# Recognition of a gamma-glutamylcyclotransferase by a nanobody

The target is gamma-glutamylcyclotransferase from Proteiniclasticum.

Target sequence, possibly a single domain: MDRFFTQDKCDRCYKDLKDGRTMSMFNLQCICMKCAENEKGLSEFTKAQESELEEVRKGNLNFKGIGFPEEK

Starting nanobody (VHH), numbered sequentially like the target: QLQLQESGPGLVKPSETLSLTCTVSGGSIIAGFARWGWIRQPPGKGLEWIGHIYSSEFTVYNPSLENRVTISVDTSKNQFSLKLSSVTAADTAVYYCARGVRIVRSRYIPSVAYRGQGTLVTVSS

None of these binders has been made or assayed; all structures and binding effects are computed predictions.

## 1. R102L and Y114W

The CDR3 mutations R102L and Y114W in the binder are predicted to weaken binding relative to the starting design, which serves as the reference until a candidate improves on it. They remove a positive charge and enlarge an aromatic ring. Neither design is placed reliably on the target, so contacts cannot explain the loss.

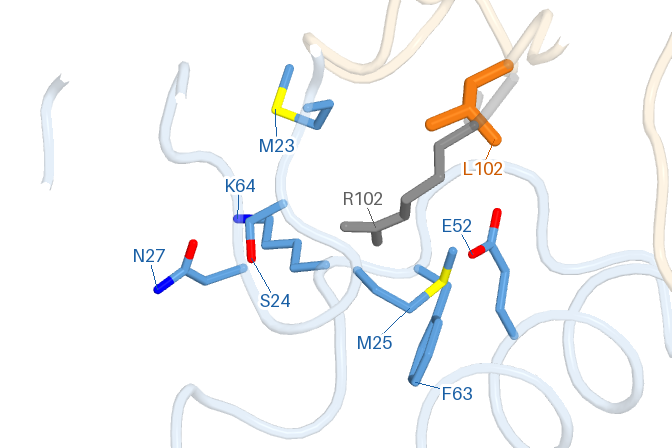
Binder R102L near target M23, S24, N27 and F63, with the old side chain gray, the new one orange and target residues blue. Throughout, dashed lines are the polar contacts of just the one model drawn; the text goes by what most predictions agree on, which may be fewer bonds.

## 2. E57F and V104W

Should the binder carry E57F in CDR2 and V104W in CDR3, its affinity is expected to hold roughly steady. Binder W104 rests against target M23, L28, N62, F63 and K64, while binder F57 finds no lasting partner. The large indole can apparently be accommodated, but the pair brings no clear advantage and is not kept.

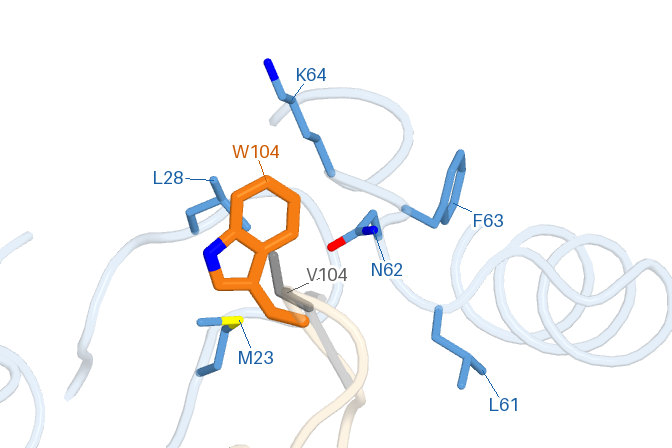
Binder V104W beside target M23, L28, N62, F63 and K64.

## 3. Y54M and P110L

With Y54M in CDR2 and P110L in CDR3, the binder's predicted affinity decreases relative to the reference. A phenol becomes a flexible thioether, and the proline's restraint on the backbone is lifted. Without a dependable model of the complex, neither change can be tied to a lost interaction.

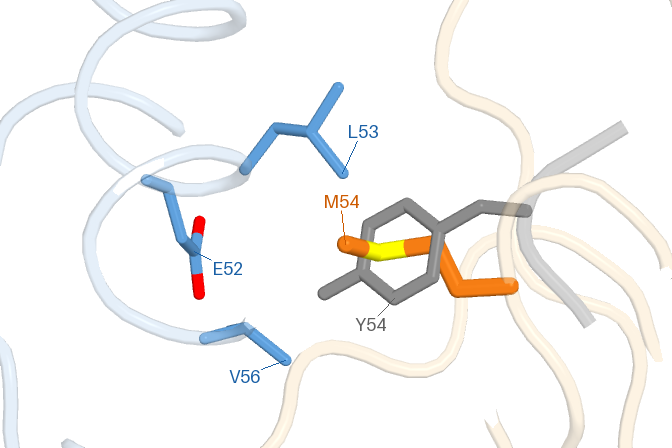
Binder Y54M beside target E52, L53 and V56.

## 4. R102E and S106Y

The computed affinity conferred by R102E and S106Y trails that of the reference. Within the binder's CDR3, one mutation reverses a charge and the other replaces a small polar residue with a bulky ring. The binding mode remains uncertain, as does the cause of the decline.

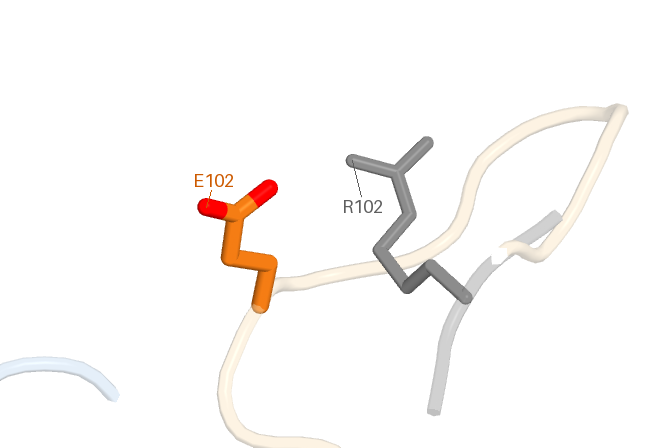
Binder R102E, with the old binder laid onto the new pose and no target residue near enough to draw.

## 5. R102Y and S106G

Against the target, R102Y and S106G are predicted to make for a worse binder. The same CDR3 positions now receive a neutral aromatic residue and a glycine, which generally loosens a loop. No trustworthy contacts emerge to show whether charge, shape or flexibility is responsible.

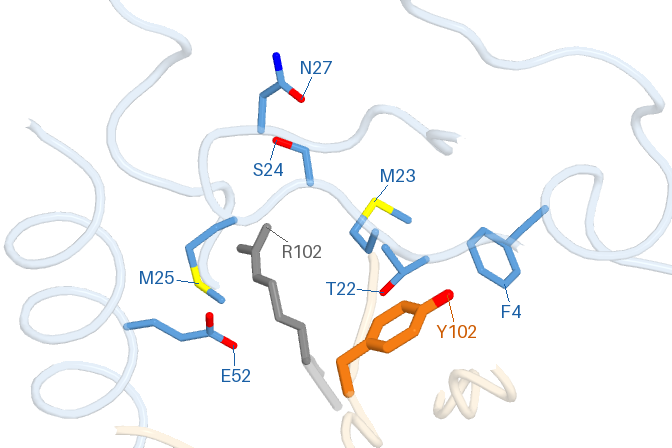
Binder R102Y near target F4, T22, M23, S24 and E52.

## 6. R102L and S106D

The CDR3 mutations R102L and S106D in the binder weaken modelled binding. The loop loses a cation and acquires an anion, and its placement stays unresolved. Leucine at binder position 102 has now fared poorly alongside two different mutations.

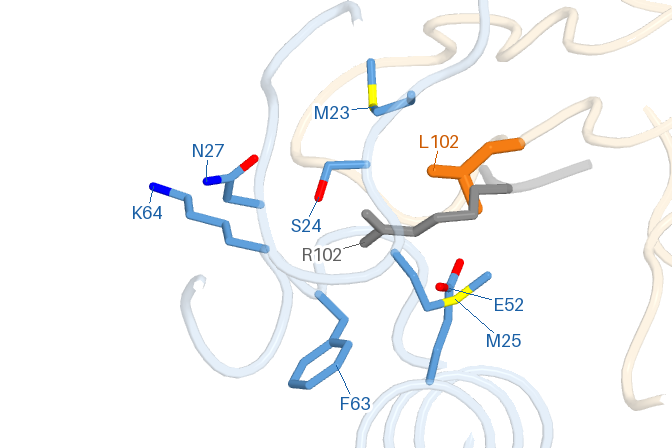
Binder R102L near target M23, M25, N27, E52 and F63.

## 7. F33Y and F58Y

Should the binder carry F33Y in CDR1 and F58Y in CDR2, its predicted affinity will stay about the same. Each mutation preserves an aromatic ring and adds a hydroxyl. The complex is too uncertain to show whether either hydroxyl finds a partner, and the reference is unchanged.

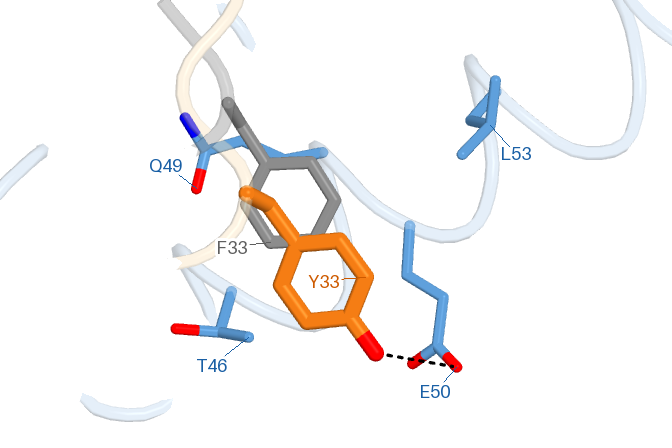
Binder F33Y beside target T46, Q49, E50 and L53.

## 8. F33L and R102I

For the binder variant with F33L and R102I, computed affinity falls below that of the reference. Branched aliphatic side chains replace a ring in CDR1 and a charged group in CDR3. The candidate has no well-defined orientation on the target, leaving the loss structurally unexplained.

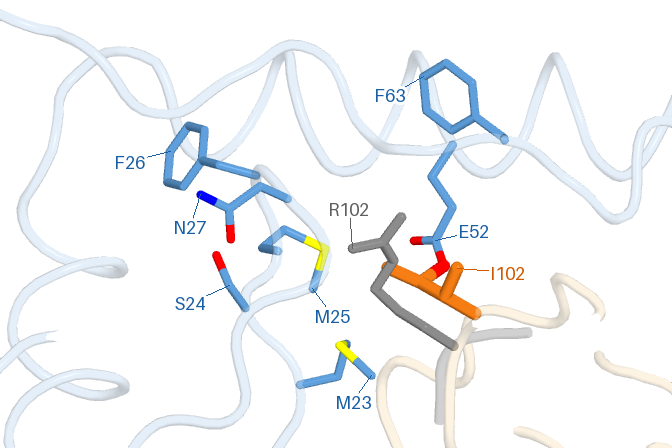
Binder R102I near target M23, S24, F26, N27 and F63.

## 9. R102Q and A113I

The affinity conferred by R102Q and A113I, both in the binder's CDR3, is expected to trail that of the reference. Glutamine can still donate hydrogen bonds but lacks arginine's charge and reach, while isoleucine adds bulk. There are no reliable contacts with which to separate these effects.

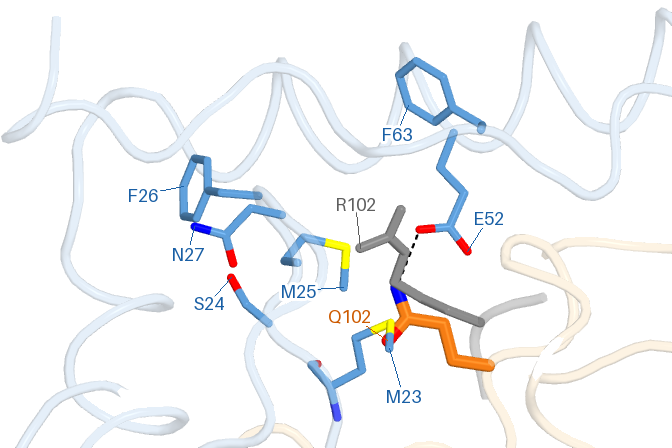
Binder R102Q near target M23, S24, N27, E52 and F63.

## 10. R102E and S106T

Against the target, R102E and S106T make for a poorer binder in the prediction, again with no settled binding mode. Serine to threonine is a mild change, so suspicion falls on the charge reversal in CDR3, although the pair does not isolate it.

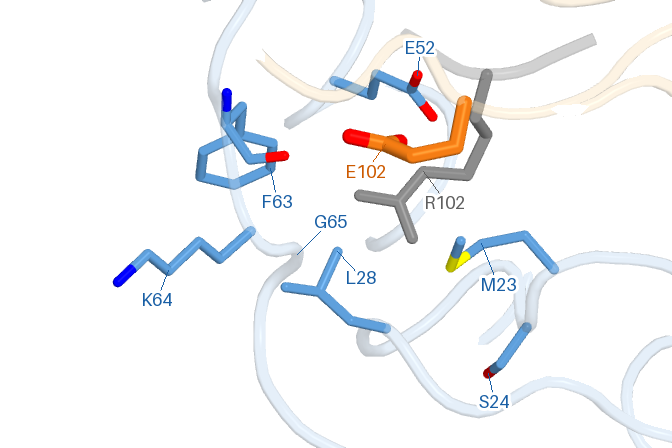
Binder R102E near target M23, S24, L28, E52 and K64.

## 11. R102K and I109E

The CDR3 mutations R102K and I109E in the binder are computed to weaken binding. Lysine preserves the positive charge, while glutamate puts an acid in place of a hydrocarbon; their contacts are uncertain. Every replacement of binder R102 so far accompanies a loss, suggesting that arginine itself matters. The starting design remains the reference.

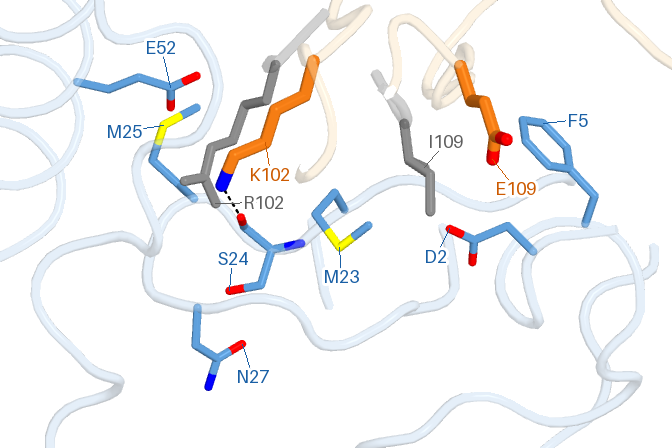
Binder R102K and I109E near target D2, F5, M23, S24 and N27.

## 12. R105L and P110I

Should the binder carry R105L and P110I in CDR3, its affinity is predicted to rise sharply. Unlike the reference, this candidate adopts a well-defined position on the target. Binder L105 packs against target L61, the two residues share a hydrogen bond between their backbones, and a further backbone hydrogen bond links L105 to target N62. Binder I110 only grazes target F4 and F5.

Leucine plausibly suits the nonpolar side chain of target L61 better than arginine does, helping the backbones to pair. Removing the proline may also let CDR3 take a more suitable shape, so the credit cannot be divided. Both mutations are carried forward in the new reference.

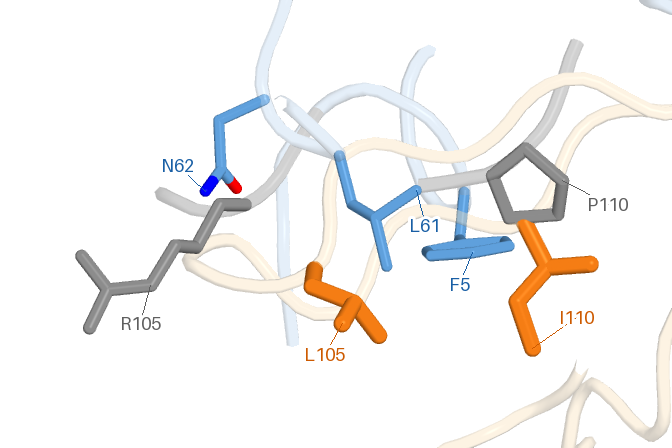
Binder R105L and P110I with target F5, L61 and N62.

## 13. R35K and R107H

With R35K in CDR1 and R107H in CDR3, the binder's predicted affinity drops far below that of the reference. Binder K35 forms a salt bridge with target E52, where the arginine only brushes target M25 and E52. Binder H107, however, scarcely reaches target D2, the salt-bridge partner of R107.

Binder I109 also loses its packing on target D2, and binder S111 its hydrogen bond to target T22, though binder V60 gains contact with target L61. Histidine is shorter than arginine and mostly neutral, so it may release this stretch of CDR3. Neither mutation is kept.

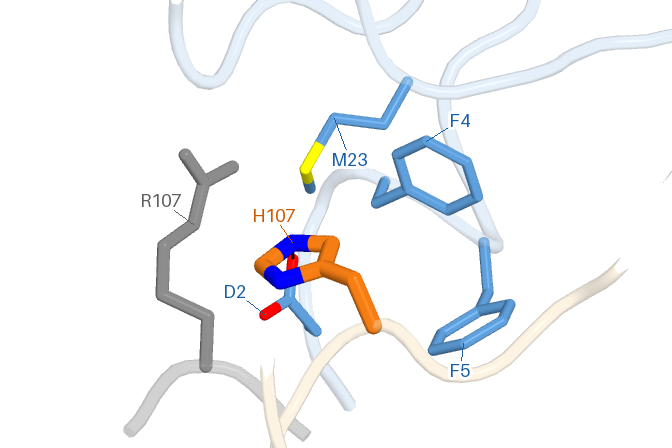
Binder R107H near target D2, F4, F5 and M23, with the old binder laid onto the new pose.

## 14. F33Y and V104I

The modelled affinity conferred by F33Y in CDR1 and V104I in CDR3 exceeds that of the reference. Binder F33 lies against target Q49, E50 and L53. The tyrosine keeps the first two, exchanges L53 for T46 and adds a hydrogen bond to E50. Binder I104 retains the valine's contacts with target M23 and N62 and also reaches L28.

Both changes are small extensions: a hydroxyl that can donate to a carboxylate, and an extra carbon that can meet a nonpolar neighbour. Either or both may account for the gain, since F33Y brings no clear benefit in the different setting of candidate 7. This candidate becomes the reference.

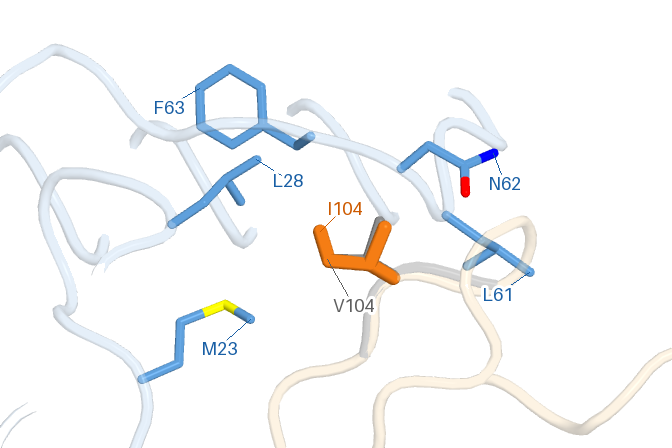
Binder V104I beside target M23, L28, L61, N62 and F63.

## 15. Y54M and F58Q

Against the target, the CDR2 mutations Y54M and F58Q are expected to make for a much worse binder. In the reference, binder Y54 hydrogen-bonds to target E52 and covers E52, L53 and V56; methionine touches only L53. Binder F58 lies across target L53, V56 and R57, whereas glutamine offers just a hydrogen bond to R57.

Elsewhere, binder Y33 trades its contacts with target E50 for a backbone hydrogen bond to Q49, and binder P63 leaves target L61. Binder R35 gains a salt bridge to target E52, but binder R99 approaches the like charge of target K40. The likely cost is the loss of broad aromatic cover over a target helix, and the pair is discarded.

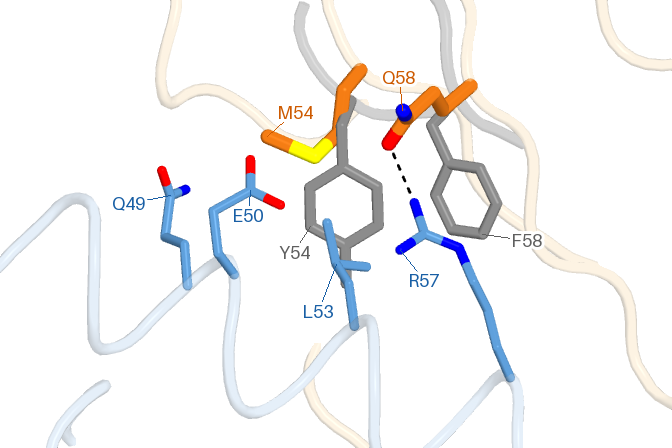
Binder Y54M and F58Q near target Q49, E50, L53 and R57, with the old binder laid onto the new pose.

## 16. R107A and S111G

The CDR3 truncations R107A and S111G in the binder greatly weaken predicted binding, and the candidate can no longer be placed with confidence. In the reference, binder R107 pairs with target D2, while binder S111 nestles against target F4 and M23 and hydrogen-bonds to T22 and the M23 backbone. Removing both the charge and the hydroxyl probably deprives the loop of its polar anchors. The reference stands.

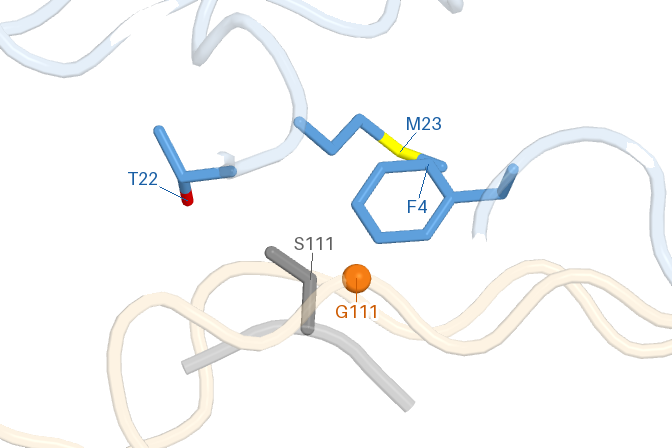
Binder S111G beside target F4, T22 and M23.

## 17. V60F and S106H

Should the binder carry V60F in CDR2 and S106H in CDR3, its computed affinity will fall steeply. Binder F60 meets target L61 instead of V56, the valine's partner. Binder H106 keeps the backbone hydrogen bond to target N62 but loses the serine's additional bond to that residue.

Binder W49 parts from target L61, and binder Y33 loses its packing on target T46 and its hydrogen bond to E50. New salt bridges from binder R35 and E57 to target E52 and R57, respectively, do not compensate, nor does a hydrogen bond from binder Y54 to the backbone of target L53. The larger residues may push a close-fitting interface out of register, and neither is kept.

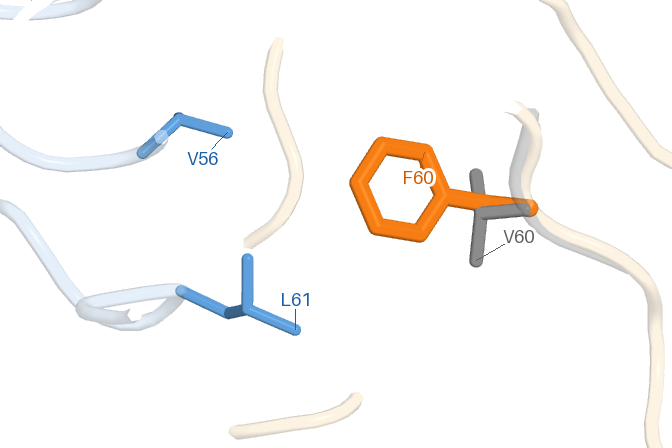
Binder V60F near target V56 and L61, with the old binder laid onto the new pose.

## 18. F58W and I104L

For the binder variant with F58W in CDR2 and I104L in CDR3, predicted affinity is greatly decreased relative to the reference. Both positions keep their partners: target L53, V56 and R57 for binder W58, and target M23, L28 and N62 for binder L104. These direct contacts do not explain the result.

Farther away, binder P63 and S111 lose their packing on target L61 and F4, respectively, and binder V112 loses its backbone hydrogen bond to target T22. A larger ring or a shifted branch point may subtly alter how the binder sits. The reference is retained.

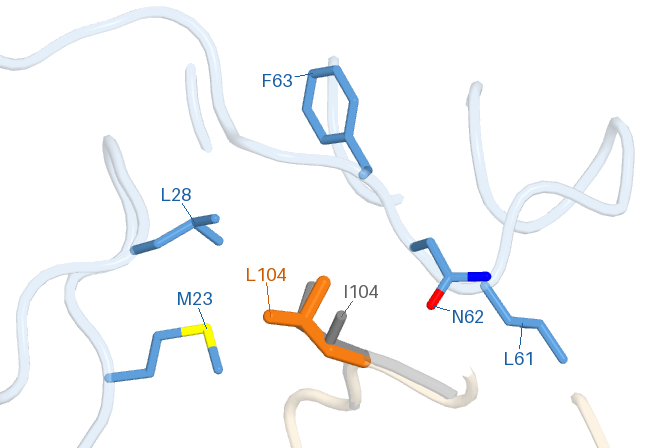
Binder I104L beside target M23, L28, L61, N62 and F63.

## 19. F58Y and R102S

The affinity conferred by F58Y in CDR2 and R102S in CDR3 is predicted to lag far behind that of the reference, and the binding mode becomes uncertain. In the reference, binder R102 lies along target M23 and hydrogen-bonds to the backbone at S24, N27 and F63. Its guanidinium can donate in several directions, spanning a site that serine is too short to bridge.

Loss of this network is the likelier cause and would fit the earlier replacements of R102, including lysine. Still, the hydroxyl added at binder position 58, whose ring contacts target L53, V56 and R57 in the reference, may contribute. Neither mutation is adopted.

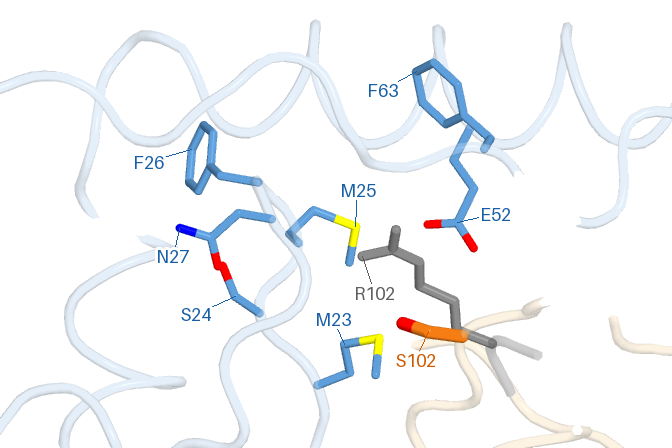
Binder R102S near target M23, S24, N27 and F63.

## What the target asks of a binder

The best design is candidate 14, which carries F33Y, V104I, R105L and P110I. Its interface is modelled with confidence, and it is predicted to bind far better than the starting nanobody.

Final sequence: QLQLQESGPGLVKPSETLSLTCTVSGGSIIAGYARWGWIRQPPGKGLEWIGHIYSSEFTVYNPSLENRVTISVDTSKNQFSLKLSSVTAADTAVYYCARGVRIILSRYIISVAYRGQGTLVTVSS

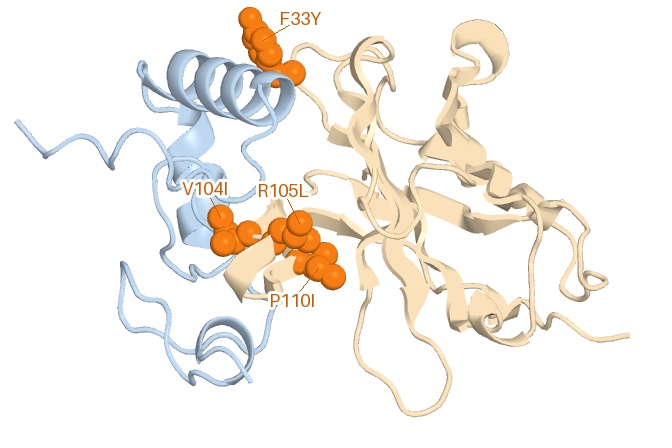
The whole final complex, with the target pale blue, the binder pale orange and side chains that differ from the start as orange spheres.

The predictions favor a CDR3 that joins aliphatic packing to well-placed polar groups. Binder I103 and L105 meet target L61, binder I104 meets target M23 and L28, and binder I109 meets target D2, F4 and M23. Arginine is preferred at binder position 102 to engage the target backbone, and at 107 to pair with target D2. The small serines at binder positions 106 and 111 hydrogen-bond to target N62 and T22, supported by backbone bonds from binder L105 and V112.

Along the target's helical surface from T46 to R57, the predictions favor aromatic rings: tyrosines at binder positions 33 and 54 to hydrogen-bond with target E50 and E52, and phenylalanine at 58 to cover target L53, V56 and R57. The compact binder V60 adds packing on target V56, while framework residues W49 and P63 also touch target L61.

Because every candidate changes two residues, preferences at single positions remain inferences. Within that limit, the predictions argue against replacing binder R102 or R107, stripping the rings from 54 and 58, removing the side chain at 111, or adding bulk at 60 and 106. Even the conservative pair F58W and I104L is costly, and new salt bridges do not rescue candidates that disturb established contacts. Once the interface is defined, the predictions favor small extensions that preserve the existing fit.